# Substitutions in a minibinder against a DUF2383 domain-containing protein

The target, a DUF2383 domain-containing protein from Bacteroidota: MTKSSIYKAPPFIVEKLTRLLTLLKQEKRKYEQIAEGISDKEFRRTVICLAQESNQYACELSSQIHTLNGQMPIDRFPEEEEVLVMETEPSGNEKDVLFFCRESEKNMITAYREILNEPFLLEGVRKVIRYQLNGIMYAFLQLKLLSSTT

The starting binder, 69 residues long: MRLSAEEIKEIVREYASYFFEDPDILDVENMTAEEFAAIVEAGGLEESDEDFLYRLYALGRRLFKEASQ

The site is a largely helical surface near the target's carboxyl end. Met137, Tyr138, Leu141 and Leu145 form a hydrophobic stripe, bordered by polar residues including Glu105, Arg113, Arg130, Asn134 and Lys144. The binder faces it with helices 1 and 3. Residues numbered above 100 always belong to the target, and the rest to the binder.

All structures and binding outcomes here are computed predictions, not measurements. Each round makes substitutions in the parent, the best design up to that point.

## The aromatic center and its margins

In round 1, what do Y18H and F52M do? Binder Tyr18, in helix 1, rests on target Ile109 and Met137, and its backbone hydrogen-bonds to Arg113. Phe52, in helix 3, lies against Asn134, Met137 and Tyr138.

The pair is predicted to be strongly deleterious. The variant cannot be placed reliably on the target, so its contacts are unknown. Lost aromatic packing is a plausible cause, but either substitution could be responsible.

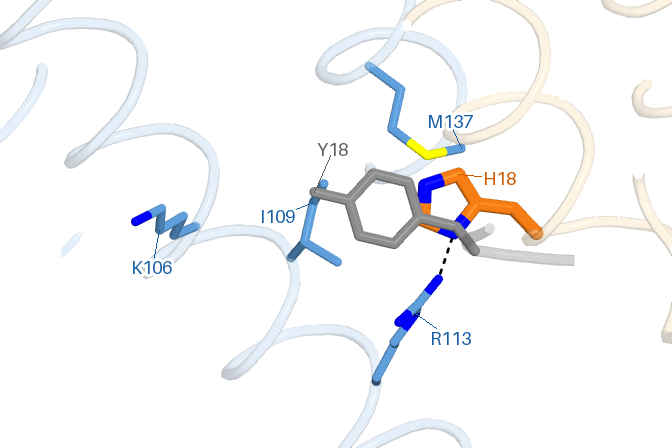
Y18H beside target Ile109, Arg113 and Met137, with the old side chain gray, the new one orange and the target's residues blue. Throughout, dashed lines are the polar contacts of just the one model drawn; the discussion ignores those that don't recur across predictions.

Round 2 shortens two side chains with E46D and L59T. How does the complex respond? Loop residue Glu46 leans on target Arg130, while Leu59 in helix 3 covers Leu141 and Leu145.

The predicted effect is positive, and this variant becomes the parent. Asp46 keeps an acid against Arg130, and Thr59 retains Leu145 but gives up Leu141. These contacts do not explain the gain.

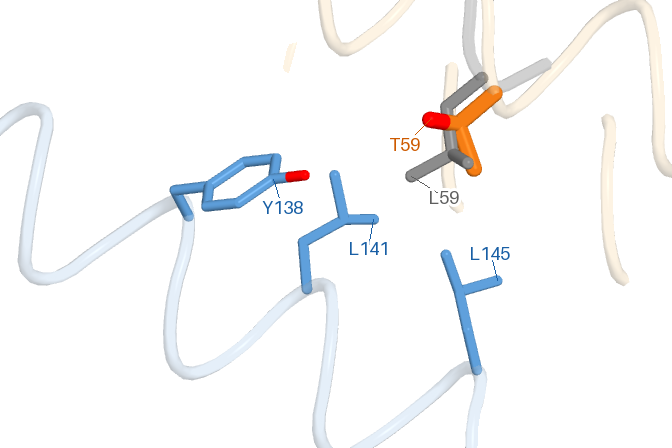
L59T with target Tyr138, Leu141 and Leu145.

What happens in round 3, with F19Y and F52N? Phe19 in helix 1 and Phe52 both press on target Met137.

The combination is expected to reduce affinity sharply, and no convincing pose emerges. Both substitutions bring polar groups toward a methionine that probably prefers hydrocarbon neighbors.

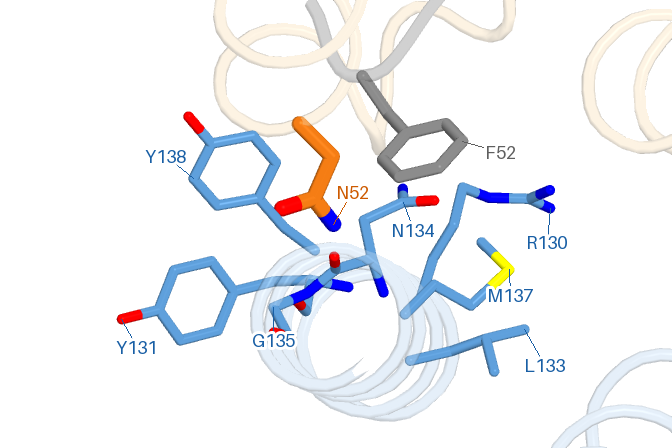
F52N laid onto the parent's pose, near target Asn134, Met137 and Tyr138.

Round 4 pairs F52N with E14Q. What follows? Besides replacing Phe52, it neutralizes Glu14 of helix 1, which forms a salt bridge with target Lys144 but also sits near the like-charged Glu105.

This is predicted to destabilize the complex severely, again without a reliable pose. F52N is common to rounds 3 and 4, suggesting that a small amide cannot replace the ring, though it is never tested alone.

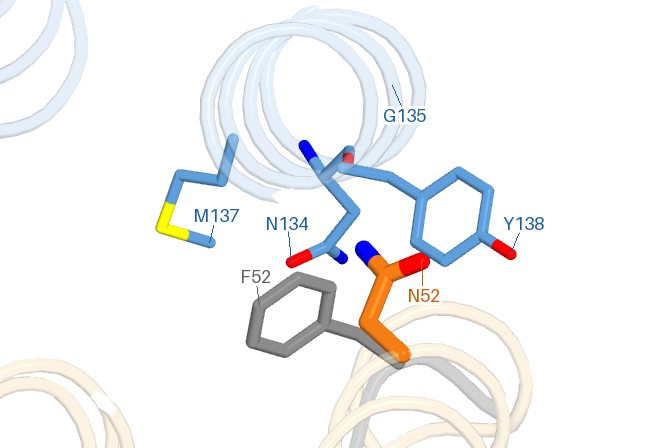
F52N superimposed on the parent's pose, with target Asn134, Met137 and Tyr138.

## Beside the target's arginines

What do S48M and D49E bring in round 5? In helix 3, Ser48 and Asp49 both hydrogen-bond to target Asn134, and Asp49 also pairs with Arg130.

They are predicted to be damaging. Met48 reaches Tyr131, Glu49 keeps the salt bridge, and Asp46 gains its own to Arg130. However, the hydrogen bonds to Asn134 vanish, as does Phe52's contact with it. Short polar side chains seem to fit this asparagine better than long ones.

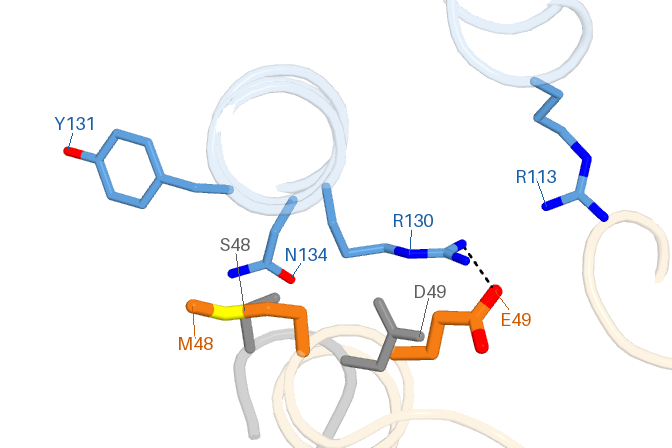
S48M and D49E around target Arg130, Tyr131 and Asn134.

Round 6 introduces Y18K and F19L. How does the design fare? In the parent, Tyr18 spans target Ile109, Arg113 and Met137, and Phe19 adjoins Met137.

The predicted effect is strongly negative. Lys18 still touches Ile109 and Met137, and Leu19 still meets Met137. But packing on Arg113 is lost, and binder Tyr15 loses its Met137 contact and its hydrogen bond to Lys144. The rings may support one another, and lysine may be unwelcome beside a positive arginine.

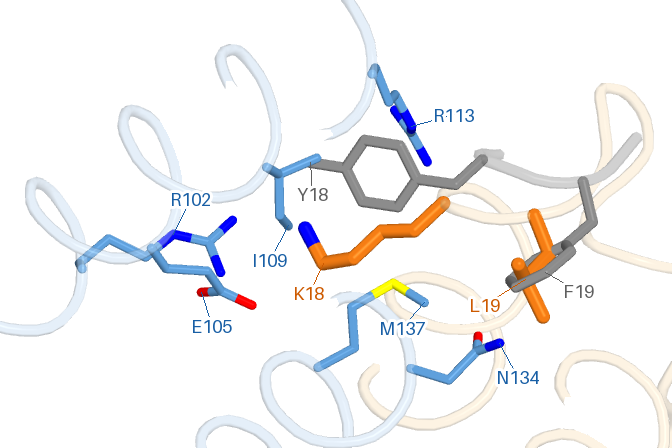
Y18K and F19L near target Ile109, Arg113 and Met137.

## The amino terminus and the facing helices

What is the effect of M1S and R55K in round 7? Met1 grazes Ser147 in the target's tail, and Arg55 in helix 3 lies on Tyr138.

The pair is predicted to be beneficial and is carried forward. Ser1 brushes Ser148, Thr149 and Thr150, while Lys55 stays on Tyr138. The Leu3–Leu145 and Leu56–Leu141 contacts and the Glu14–Lys144 salt bridge disappear, so the contacts offer no clear reason for the improvement.

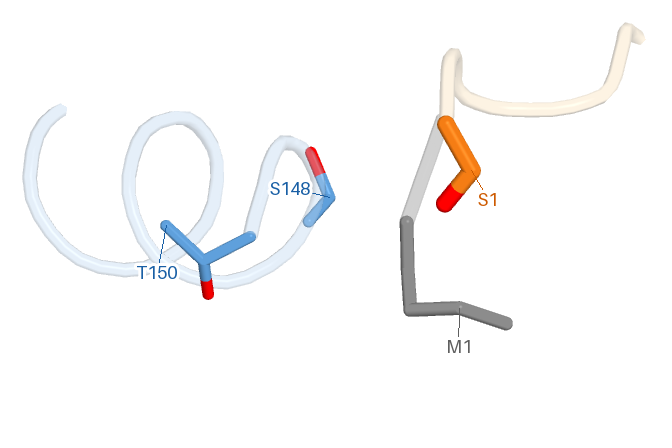
M1S near target Ser148 and Thr150, with the old binder laid onto the new pose.

Round 8 makes E10A and L56A. What comes of trimming them? Glu10 in helix 1 has no lasting target partner, and Leu56 in helix 3 now only skims Leu141.

The change is predicted to be neutral, and the parent stays. Ala10 makes no steady contact, and Ala56 lightly touches Tyr138 and Leu141. Binder Leu3 and Ile8 pick up Leu145, and Ile11 picks up Lys144. Neither original side chain appears essential.

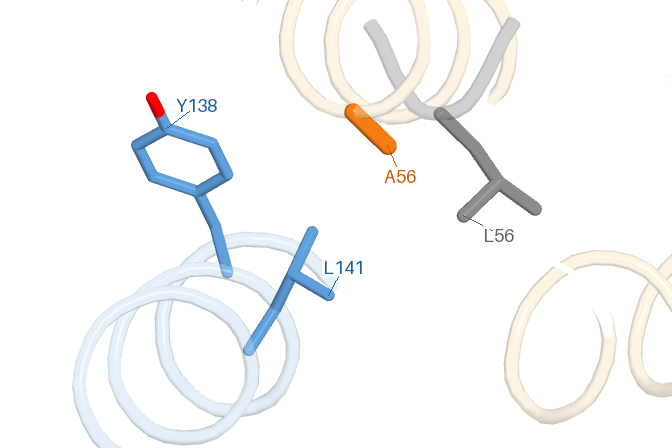
L56A with target Tyr138 and Leu141.

In round 9, how do S1G and F52M compare with the parent? Ser1 hovers by the target's tail, and Phe52 covers Asn134, Met137 and Tyr138.

They are predicted to be tolerated, without displacing the parent. Gly1 grazes Thr149, and Met52 keeps all of the ring's partners. A long, flexible hydrophobe can apparently fill this space. That casts suspicion on Y18H in round 1, although the parent differs.

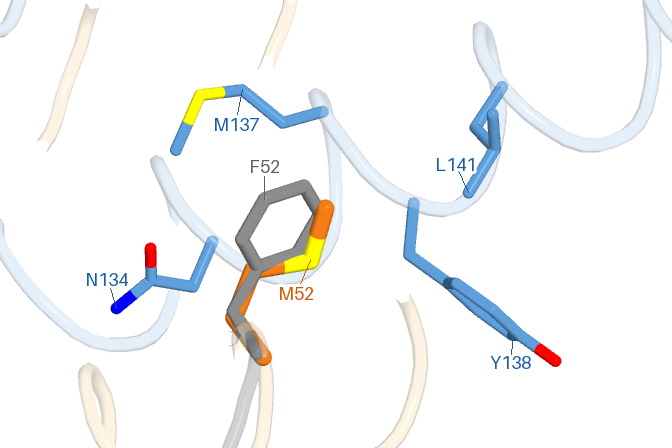
F52M among target Asn134, Met137, Tyr138 and Leu141.

What about S1E with Y15M in round 10? Ser1 is peripheral, whereas Tyr15 in helix 1 lies against target Met137, Leu141 and Lys144 and hydrogen-bonds to Glu105, Lys144 and the Leu141 backbone.

Affinity is expected to stay about the same, so the parent is retained. Glu1 rests on Thr149. Met15 preserves the packing on Met137, Leu141 and Lys144 without the hydrogen bonds. Meanwhile Tyr18 bonds to Glu105 and Glu14 regains Lys144, which may compensate, though Ser48 loses a hydrogen bond to Asn134.

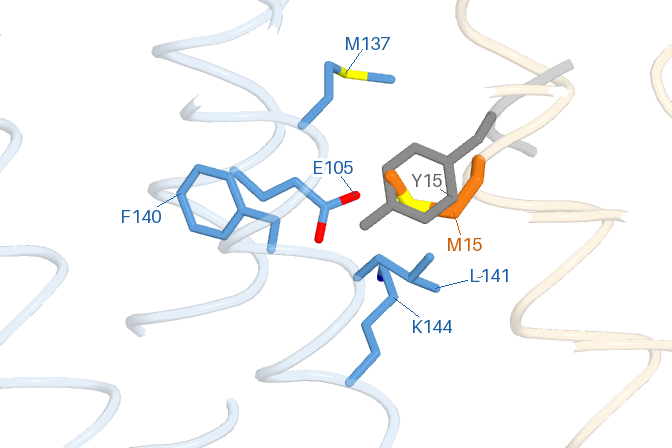
Y15M with target Glu105, Met137, Leu141 and Lys144.

Round 11 combines S1A and K55T. What results? Ser1 borders the target's tail, and Lys55 lies along Tyr138.

The variant is predicted to destabilize the complex. Ala1 forms a backbone hydrogen bond with Thr150, and Thr55 still touches Tyr138, but binder Tyr18 leaves Met137. Since position 1 accepts glycine and glutamate in other pairs, K55T is the likelier cause. Tyr138's ring may favor a long cationic neighbor.

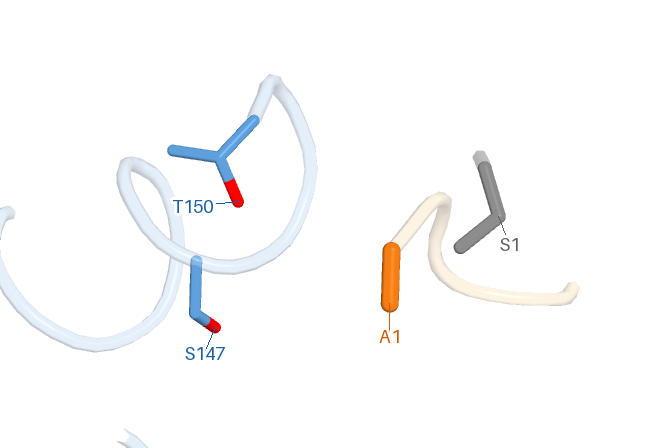
S1A near target Ser147 and Thr150, with the old binder laid onto the new pose.

## Along the hydrophobic stripe

In round 12, where do F52L and L63E lead? Phe52 sits at the Met137 end of the stripe, and Leu63, also in helix 3, meets target Leu145 at the other.

The substitutions are predicted to be highly damaging. The binder shifts, and neither new residue holds a steady contact. A carboxylate is probably a poor partner for Leu145, and branched leucine may lack the reach of phenylalanine or methionine.

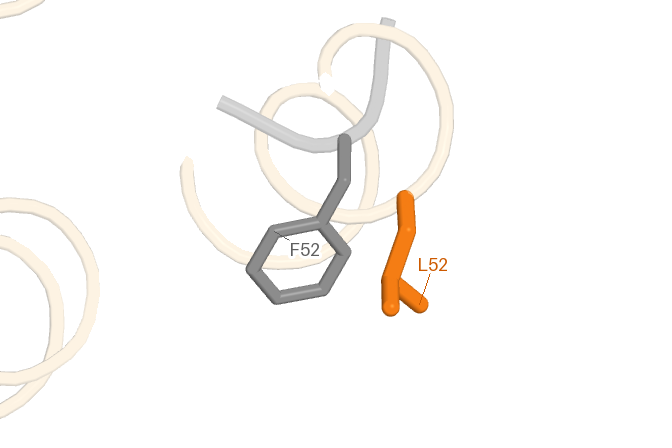
F52L, with the old binder laid onto the new pose and no target residues drawn.

What do Y15N and F52Y yield in round 13? Tyr15 and Phe52 approach target Met137 from different helices, with Tyr15 also engaging Glu105, Leu141 and Lys144.

A large drop in affinity is expected. Asn15 only grazes Met137 and Lys144, while Tyr52 keeps Met137 and Tyr138 but loses Asn134. Comparison with Met15 suggests that position 15 needs nonpolar bulk, though the added hydroxyl at 52 may also cost something.

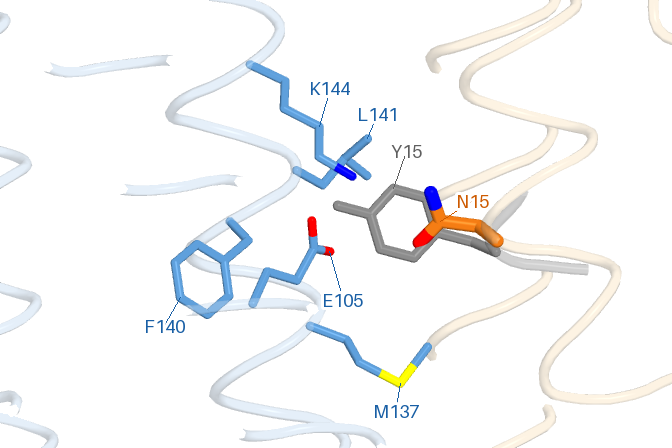
Y15N with target Glu105, Met137, Leu141 and Lys144.

Round 14 brings F19R and D49M. How do they play out? Phe19 contacts target Met137, and Asp49 links Arg130 and Asn134.

The pair is predicted to be severely deleterious, leaving no dependable pose. Each may mismatch its surroundings, with a charge facing methionine and a hydrophobe facing polar groups.

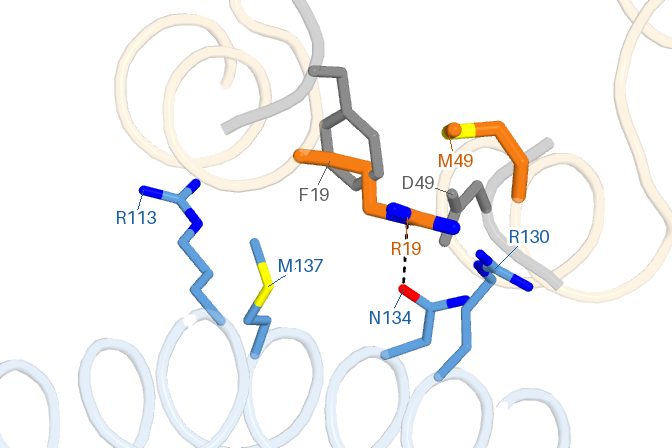
F19R and D49M near target Arg113, Arg130, Asn134 and Met137.

What happens when round 15 joins L3Y to F52N? Loop residue Leu3 rests on target Ser148, and Phe52 occupies its usual place over Asn134, Met137 and Tyr138.

The predicted effect is heavily negative, and the binder's placement is uncertain. F52N has now accompanied a large loss with three different partners, making it the probable cause and leaving L3Y hard to judge.

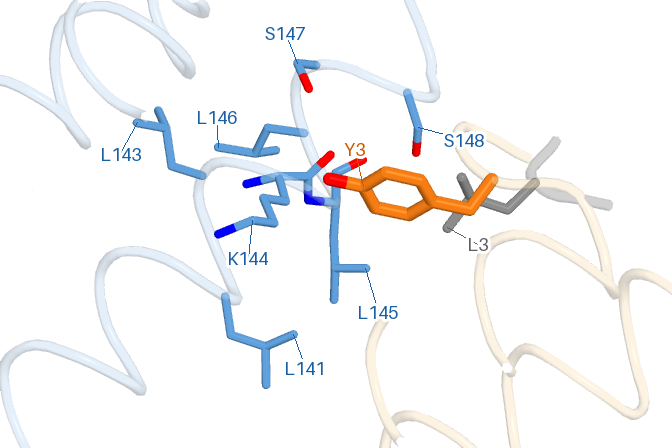
L3Y laid onto the parent's pose, near target Lys144, Leu145 and Ser148.

## The edges of the site

What do D49S and L63Y do in round 16? Asp49 forms a salt bridge with target Arg130 and a hydrogen bond with Asn134, while Leu63 contacts Leu145.

Together they are expected to enhance affinity, giving a new parent. Ser49 drops the salt bridge but keeps the hydrogen bond, and Tyr63 lies on Leu145. Leu3 returns to Leu145, Ile11 meets Lys144, and Glu14 trades a salt bridge with Arg102 for one with Lys144. Fuller packing around Leu145 may help, but neither substitution can be credited alone.

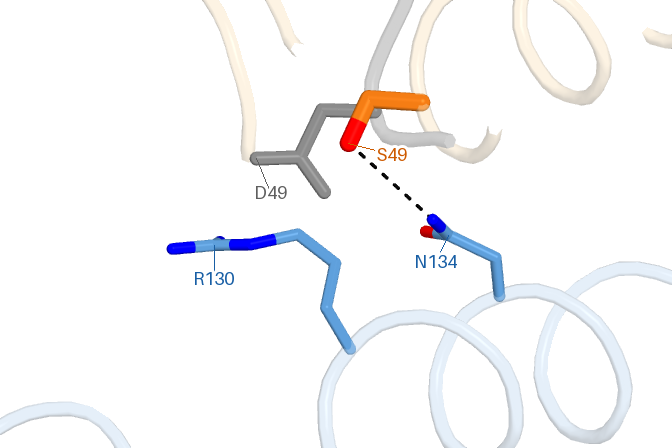
D49S with target Arg130 and Asn134.

Round 17 makes S1H and E14A. What is their effect? Ser1 skims the target's tail, and Glu14 pairs with Lys144 close to Glu105.

They are predicted to be strongly damaging. Neither new residue keeps a steady contact, and Tyr15 no longer packs against Glu105 or Lys144. Glu14 may help seat helix 1, although a contribution from His1 cannot be excluded.

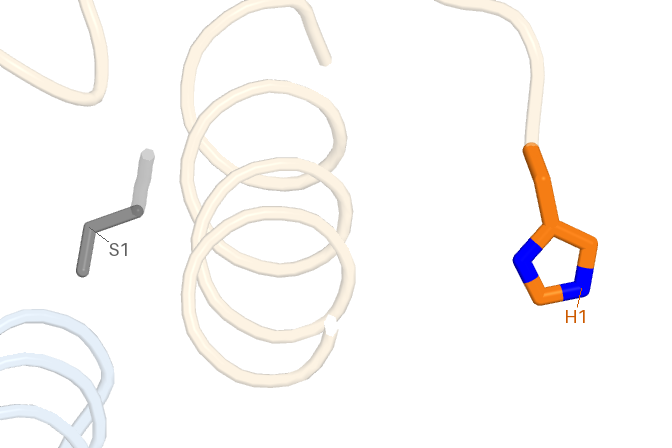
S1H, with the old binder laid onto the new pose and no target residues drawn.

## What the target favors

The best design overall comes from round 16 and carries M1S, E46D, D49S, R55K, L59T and L63Y. It is predicted to be far more advantageous than the start, and its interface is modelled with confidence.

Its sequence: SRLSAEEIKEIVREYASYFFEDPDILDVENMTAEEFAAIVEAGGLDESSEDFLYKLYATGRRYFKEASQ

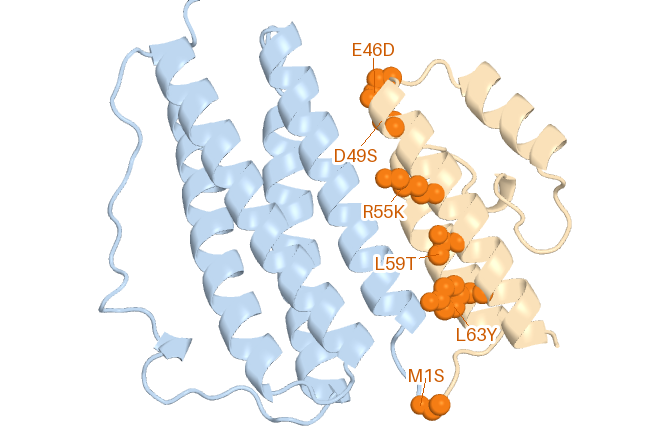
The whole final complex, with the target pale blue, the binder pale orange and side chains that differ from the start as orange spheres.

The predictions favor large, mostly nonpolar side chains around target Met137, supplied by binder Tyr15, Tyr18, Phe19 and Phe52. Methionine appears acceptable at 15 or 52, whereas every variant altering 18 or 19 fares much worse. Target Leu145 suits an uncharged cover from Leu3, Ile11, Thr59 and Tyr63.

At the margins, they favor short hydrogen-bonding residues at 48 and 49 for target Asn134, and acids at 46 and 14 for Arg130 and Lys144. A long basic side chain at 55 seems to suit Tyr138.

They argue against asparagine at 15 or 52, charges at 18, 19 or 63, long side chains at 48 and 49, and removal of the acid at 14. Because every substitution comes paired with another, these preferences remain inferences.